Which side chains suit the R32/P28 face of a Myb-like domain? A nanobody worked through trial by trial

The target is a Myb-like domain-containing protein from the newt Pleurodeles waltl, and the binder is a nanobody. The site is awkward because greasy and charged surface are interleaved. P28, L29, V39, A48, A52 and I53 offer nonpolar surface, while E24, E38 and E56 carry negative charge, R32 and R36 carry positive charge, and H44 and H49 add polar rings. A side chain that suits one of these neighbors may clash chemically with the next. The structures and binding effects described here are plausible, but all are computed and none is measured.

Target sequence: MDVPRGAGERAPAFTQEELEKLVEGVLPLYGRLYGRPEVQVSTHQRRAHWHAIAKEVWTLGVYNRQSTHCRKRWEDRRRWARKITEALLGKSSQSGRGDRRALTPLMRRILAVAYPDMDGRLKATQQSQGGTHRPYFCLEG

Starting nanobody: EVQLVESGGGLVQAGGSLRLSCVASGITVSSSPIAWYRQPPGNERDWVATIYKSMIIFADSVKGRFTVSRDNAKNTLYLQMNSLEPEDTATYYCWDDRRSIWGQGTLVTVSS

Modelled complex:
Amino acid sequence: MDVPRGAGERAPAFTQEELEKLVEGVLPLYGRLYGRPEVQVSTHQRRAHWHAIAKEVWTLGVYNRQSTHCRKRWEDRRRWARKITEALLGKSSQSGRGDRRALTPLMRRILAVAYPDMDGRLKATQQSQGGTHRPYFCLEG
Amino acid sequence: EVQLVESGGGLVQAGGSLRLSCVASGITVSSSPIAWYRQPPGNERDWVATIYKSMIIFADSVKGRFTVSRDNAKNTLYLQMNSLEPEDTATYYCWDDRRSIWGQGTLVTVSS
């Protein structure tokens, strides 16, 4: 009974506004949270980033989420975005079974940072379907 | 080729202000999380701030004194540094987080 929020009760589900704030906090810090060889970030610094992200989510005043819950919720959303996109891109899954409706604008923002190759492939698919004209160009490096 | 080029560094008195620029080529600056880092003489690079889309996050040491903005027409990111202190002396770098690319850096010296 030491933690005041949710004293023995389950925390409520994240609202859409909380999810958006959470993702907006993670994306600019993604490389620091999940590693790049060129950028050294200590365990202490990563924890401080997650704490700061949780504080930003709390500015909405909905529920004072622990940083570990914010990290877990983010990782679930990232995993979900990846799986939906793999189904949409995979030939064996058929697009109908991948449930295109579940790939929200927020998930597309996740893909752009966390899975840029998949994001590029998805945009190419949308280009071929006659959507918005200026397609994502795959720049060869 | 993707490149980031910093400019605007120089010598400034304590309490003064300076604006750094980071010009991107080969990418749209808004397409990646772009960060400012700084490396004080003889030290490791420290994270300063990151911008992605409309989201901006700062290190605690510069919060309230530094701001970041973007000019999409010029494909340029800015770091506005106010109330500068000698501890802000460093080489300042842009970093493209998606592509793991550093700029060449621009030196800022804050004198007492």

Numbering runs sequentially along each chain, so nanobody positions may differ from the usual antibody schemes. In the starting model, binder Y37, W47, W95 and W102 form an aromatic floor over target R32, H49 and V39. The CDR2 residues T50, Y52, M55 and I57 lie around target P28, and CDR3 reaches toward R36 and E38. This design is the first reference, and each trial is compared with the best design so far.

Trial 1 combines D97E, R98V and S100G, all in CDR3. In the reference, D97 forms a salt bridge with target R36 and hydrogen bonds with R36 and the backbone of G31. R98 has only slight contact with the target, and S100 rests on E38. The calculation disfavors the combination, so the reference stays. The model gives no reliable placement for the new side chains. D97E keeps the negative charge, so lost charge is not an obvious cause, and the contacts cannot say which mutation hurts.

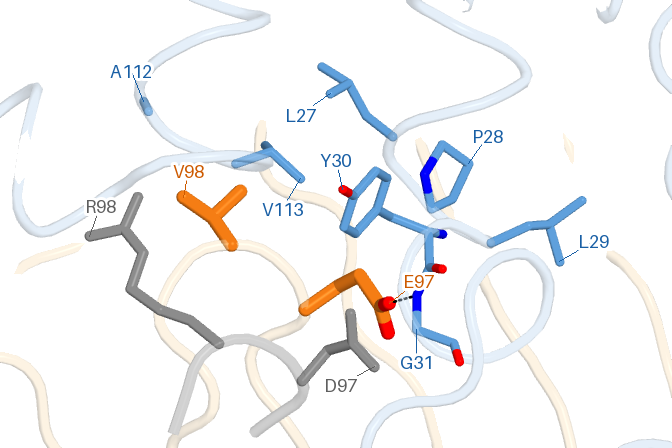
Mutations D97E and R98V near target P28 and G31, with the old side chains in gray, the new ones in orange and the target's residues in blue. These views use one predicted model apiece and draw its polar contacts as dashes; only those that persist from model to model count as bonds in the text.

Trial 2 combines M55R, I57R and D97T. M55 touches target E24 and P28, I57 sits against G25, P28 and L29, and D97 makes the polar contacts with G31 and R36 described above. The modelled interaction gets far weaker, and the reference is kept. No trustworthy pose emerges. A likely reason is that two arginines put charge where the binder had met nonpolar surface, though D97T also removes a charge that paired with R36.

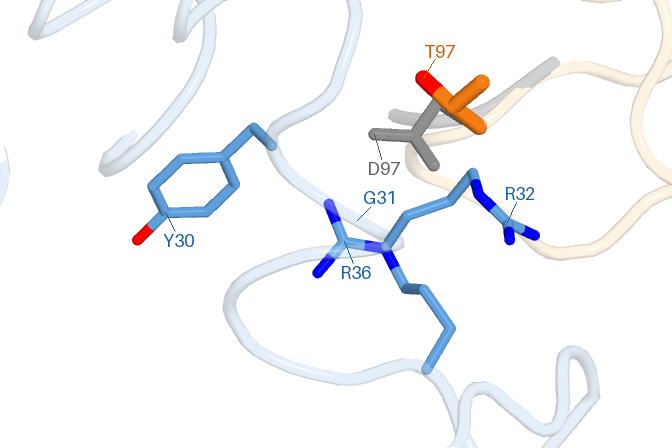
Mutation D97T laid onto the earlier design's pose, with target G31, R32 and R36.

Trial 3 combines I57V, D97E and R98V. It repeats the 97 and 98 changes of trial 1, but trims I57, which touches G25, P28 and L29, and leaves S100 alone. This time the calculation favors the change, and the triple mutant becomes the reference. The pose shifts: V57 now lies loosely near H49 and A52, while E97 rests on P28 and hydrogen-bonds to the backbone of G31. V98 has no lasting contact. Elsewhere, binder K53 gains a salt bridge with E24, a pairing of opposite charges that may help, but no single mutation can be credited.

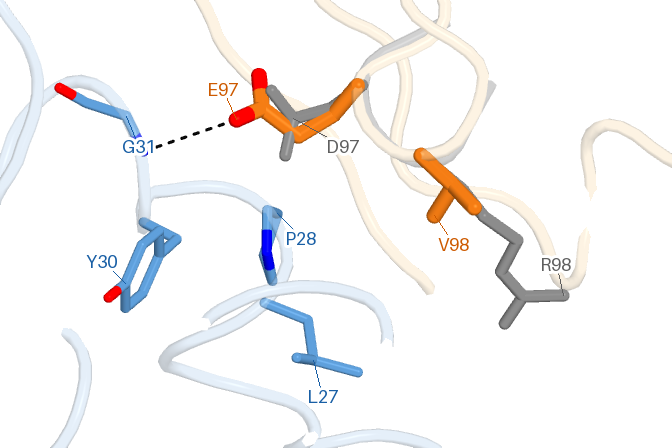
Mutations D97E and R98V, with the old binder laid onto the new pose, near target P28 and G31.

Trial 4 is a single mutation, Y52L, in CDR2. Y52 lies against target E24 and P28, offering both an aromatic ring and a polar hydroxyl. The modelled interaction becomes far weaker, so Y52 stays in the reference. L52 has no dependable modelled position. Leucine is greasy enough for P28 but has neither the ring nor the hydroxyl, which probably matters beside E24.

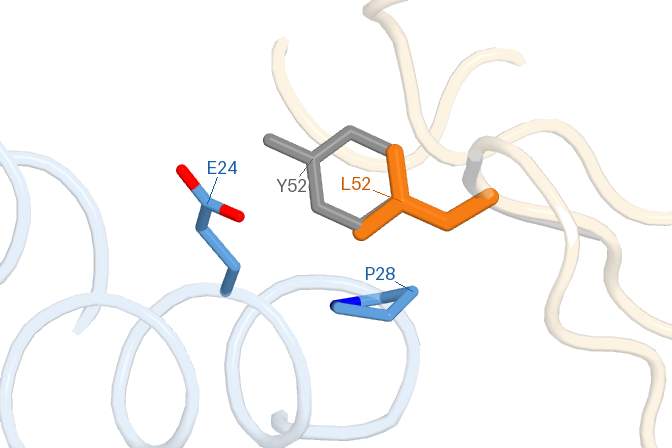
Mutation Y52L laid onto the earlier design's pose, with target E24 and P28.

Trial 5 combines Y52V, S54L and E97D. Y52 touches E24 and P28, S54 hydrogen-bonds to E56, and E97 meets P28 and the backbone of G31. This combination is strongly disfavored by the calculation, and the reference does not change. In a shifted pose, V52 meets P28 and L29 but no longer E24, L54 only grazes E56, and D97 moves to R32. One plausible cost is S54L, since leucine cannot hydrogen-bond to E56 through its side chain.

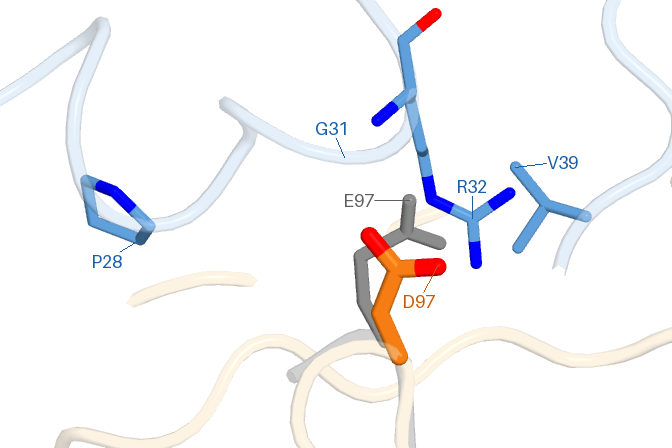
Mutation E97D, with the old binder laid onto the new pose, near target P28, G31, R32 and V39.

Trial 6 combines Y52W, S54T and M55L. The residues replaced are Y52 on E24 and P28, S54 bonded to E56, and M55 against G25, I53 and E56. The outcome is a far weaker modelled interaction, and the reference carries on unchanged. These substitutions are fairly conservative, yet the model cannot place them with confidence. The added bulk at 52 and 54 may be hard to fit, but the contacts do not explain the result.

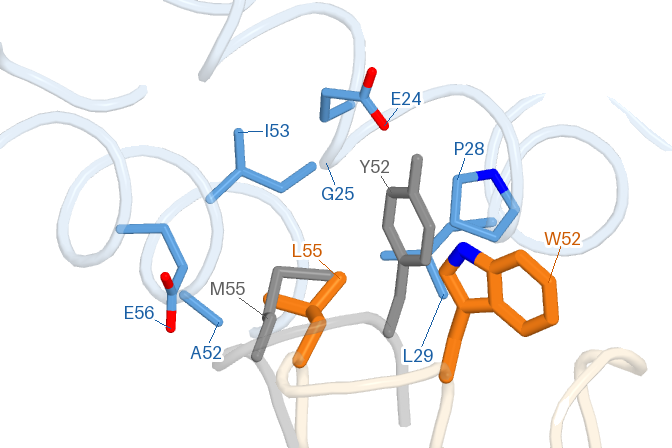
Mutations M55L and Y52W near target E24, P28, I53 and E56.

Trial 7 is Y52A alone, cutting the side chain that touches E24 and P28 back to a methyl group. The calculation disfavors it by a large margin, so the tyrosine is retained. A52 still reaches P28 but loses E24, and V98 picks up contact with target V113. The likely reason is size: alanine has too little surface to replace tyrosine.

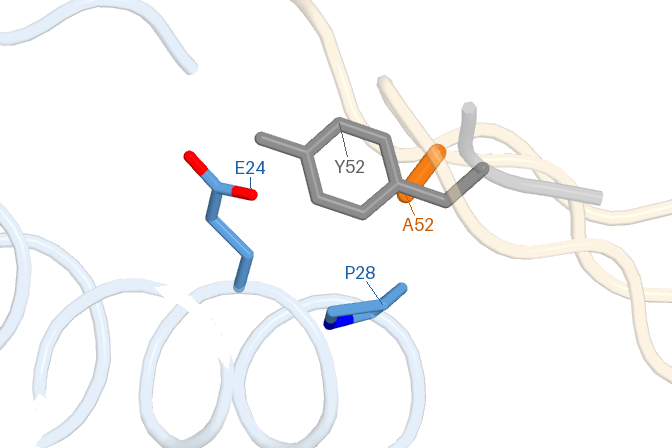
Mutation Y52A near target E24 and P28.

Trial 8 is E97I alone. E97 lies on P28 and hydrogen-bonds to the backbone of G31, so the mutation trades a charge for a greasy branched side chain. The modelled interaction gets far stronger, and E97I enters the reference. I97 keeps P28 and gives up the hydrogen bond, while M55 gains contact with P28. In this pose, a nonpolar side chain probably suits nonpolar P28 better than a charged one.

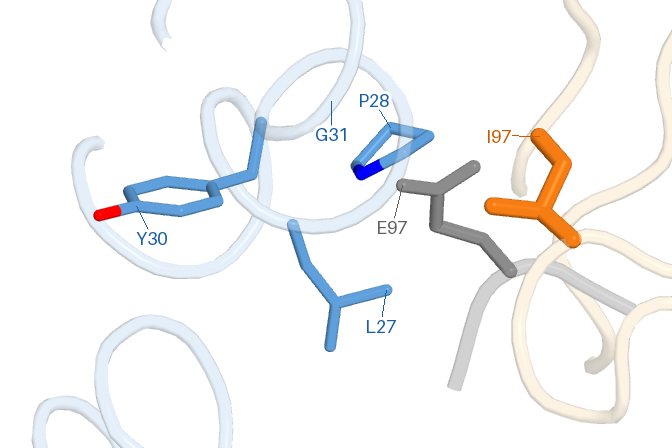
Mutation E97I near target P28 and G31.

Trial 9 combines P33A, M55I, I97E and S100A. P33 touches L27 and P28, M55 spans G25, P28, L29 and E56, I97 sits on P28, and S100 has no lasting contact. The calculation favors the set, which becomes the new reference. The pose shifts again. A33 keeps P28, I55 rests on E56, and A100 meets E38. E97 now reaches L29 and R32, with a salt bridge to R32 and a hydrogen bond from its own backbone to R36. That salt bridge may explain why glutamate is acceptable here after isoleucine did well in the earlier pose, but the gain belongs to the whole set.

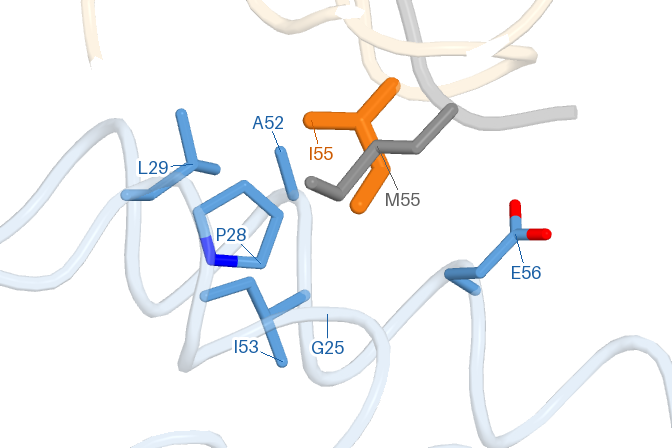
Mutation M55I near target G25, P28, L29, I53 and E56.

Trial 10 combines T50I, Y52F, V98E and A100T. T50 hydrogen-bonds to H49, Y52 bonds to the backbone of E24 and covers P28, V98 touches P28, and A100 rests on E38. The modelled interaction is far weaker, leaving the reference in place. I50 turns to L29 and R32, F52 keeps P28 but not E24, E98 stays on P28, and T100 loses its steady contact. Two polar links disappear because neither isoleucine nor phenylalanine has a side chain that can hydrogen-bond, a likely part of the loss.

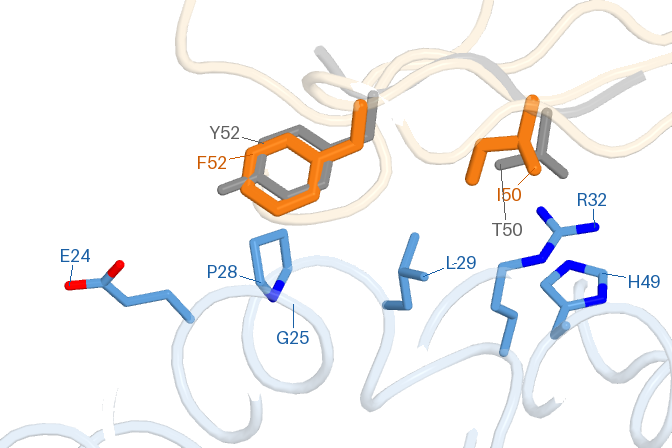
Mutations Y52F and T50I near target E24, P28, L29, R32 and H49.

Trial 11 combines A35K, T50A, W95L and E97P. A35 only skirts R32, T50 is bonded to H49, W95 covers R36 and V39, and E97 holds the salt bridge with R32. The calculation strongly disfavors this combination, and none of it is carried forward. No credible pose is available. Lysine near R32 and the loss of E97's negative charge both make the charge balance worse, which is a reasonable suspicion but not an isolated cause.

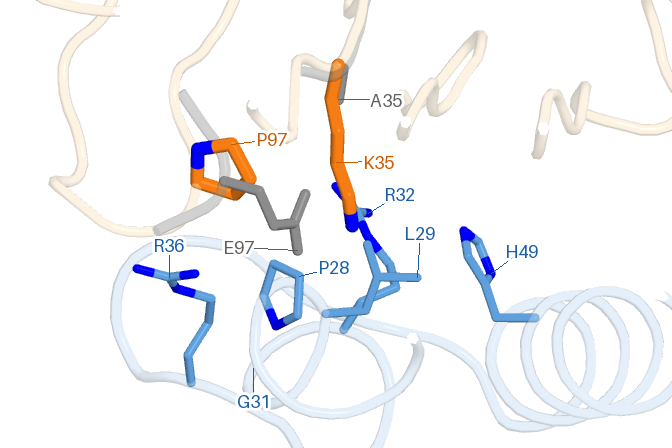
Mutations E97P and A35K laid onto the earlier design's pose, with target R32, R36 and H49.

Trial 12 combines Y52S, S54G, V57L and A100V. Y52 bonds to the E24 backbone and covers P28, S54 bonds to E56, V57 lies on A48 and H49, and A100 sits on E38. The modelled interaction gets weaker, so the reference holds. In a shifted pose, S52 hydrogen-bonds to E24 but leaves P28, and G54 bonds to target K21 through its backbone. L57 moves to A52 and E56, and V100 moves to R36. Serine can supply polarity at 52 but not the aromatic surface, a probable contributor.

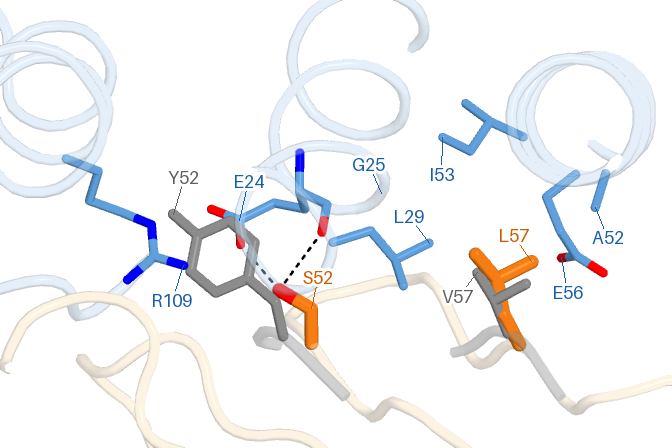
Mutations Y52S and V57L, with the old binder laid onto the new pose, near target E24, A52, I53 and E56.

Trial 13 combines A35Q, Y52G, I55R and A100G. A35 is close to R32, Y52 serves E24 and P28, I55 lies on E56, and A100 touches E38. The result is a far weaker modelled interaction, and the reference remains. The new side chains have no settled placement. I55R would put a positive charge near E56, so charge alone does not predict a loss. Removing the whole Y52 side chain is the more likely problem.

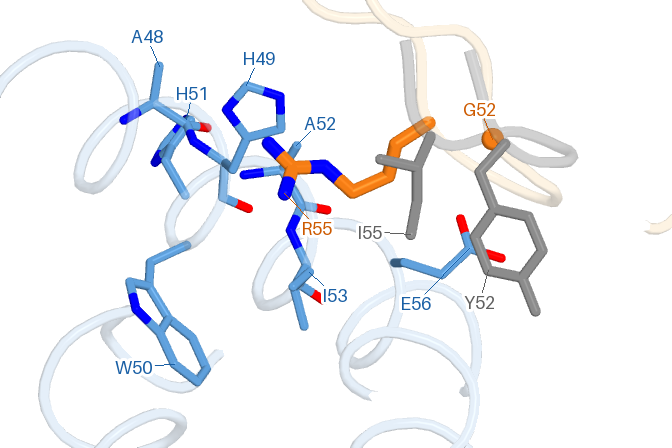
Mutations I55R and Y52G laid onto the earlier design's pose, with target A52, I53 and E56.

Trial 14 combines A35Y, Y52W and E97D. A35 barely meets R32, Y52 bonds to the E24 backbone and covers P28, and E97 pairs with R32. The calculation disfavors the trio by a wide margin, so it is dropped. Y35 gains R32, and W52 keeps Y52's contacts while adding G25 and L29. D97, however, only brushes G31, R32 and R36, and W95 loses R36. Aspartate has the same charge as glutamate but is shorter, which may be why the salt bridge goes.

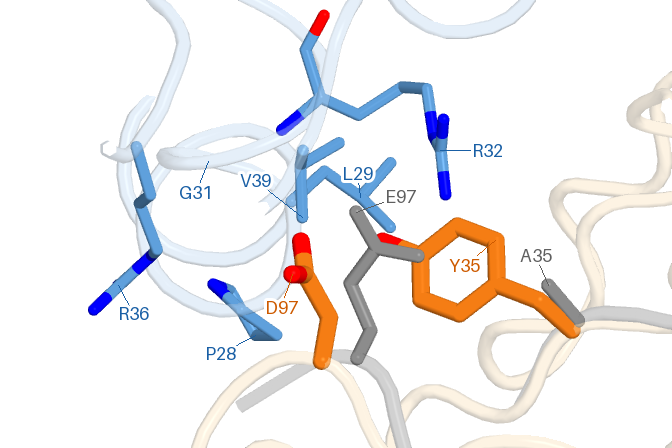
Mutations E97D and A35Y near target R32, R36 and V39.

Trial 15 is A100D alone. A100 is a small, uncharged residue resting on E38. The modelled interaction gets far weaker, and A100 is kept. D100 does form a salt bridge with R36, but Y37 loses its hydrogen bond to R32, W47 loses contact with R32, and D60 loses H44. A new negative charge close to E38 is probably repelled, offsetting the gain at R36.

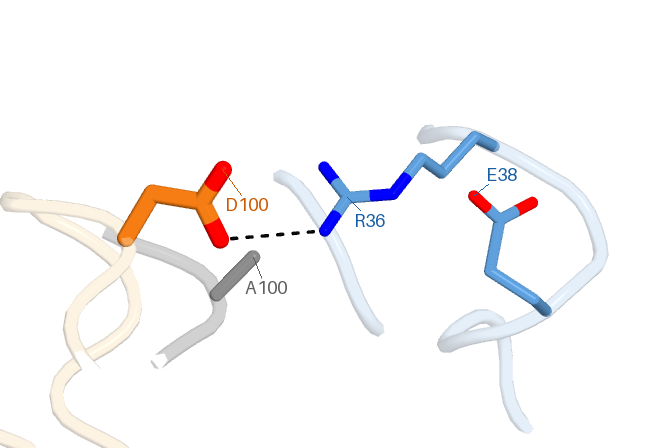
Mutation A100D near target R36 and E38.

Trial 16 combines T50H, Y52M and W95E. T50 bonds to H49, Y52 bonds to the E24 backbone and covers P28, and W95 spans R36 and V39. The calculation strongly disfavors the change, and the reference stands. The model offers no dependable contacts. Glutamate could suit R36 by charge, but it cannot replace tryptophan's broad aromatic surface over V39, a likely cost.

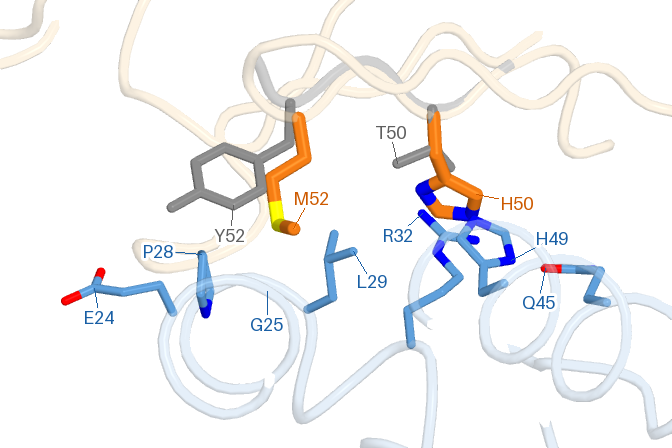
Mutations Y52M and T50H laid onto the earlier design's pose, with target E24, P28, R32 and H49.

The overall best is therefore the design from trial 9, predicted to bind far more strongly than the start. It carries P33A, M55I, I57V, D97E, R98V and S100A.

Best design: EVQLVESGGGLVQAGGSLRLSCVASGITVSSSAIAWYRQPPGNERDWVATIYKSIIVFADSVKGRFTVSRDNAKNTLYLQMNSLEPEDTATYYCWDEVRAIWGQGTLVTVSS

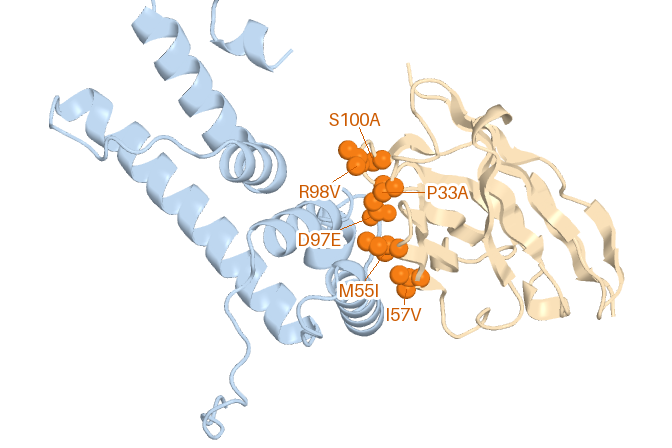
The whole complex, with the target in pale blue, the binder in pale orange and the side chains that differ from the start as orange spheres.

For this target, the predictions favor a tyrosine at binder position 52 most clearly. Leucine and alanine each fail there alone, and every combination that replaces Y52 also loses. The position seems to need an aromatic surface for P28 together with a polar group for E24. Position 100 favors something small and uncharged beside E38: aspartate fails alone, while glycine, threonine and valine appear only in losing combinations.

Position 97 depends on the pose. Isoleucine wins alone when the residue faces P28, whereas the best design uses glutamate to pair with R32. Aspartate in place of glutamate appears only in losing sets, so the longer acid looks preferable, though this is not isolated.

Other lessons are more tentative because the mutations came together. The predictions favor keeping T50 for H49, S54 for E56, and W95 across R36 and V39. They also favor modest nonpolar side chains at 55 and 57, and valine at 98 against P28. It seems wise to avoid arginine at 55 and 57, and to leave A35 small near R32. Above all, a new salt bridge is not enough if it disturbs the contacts around it.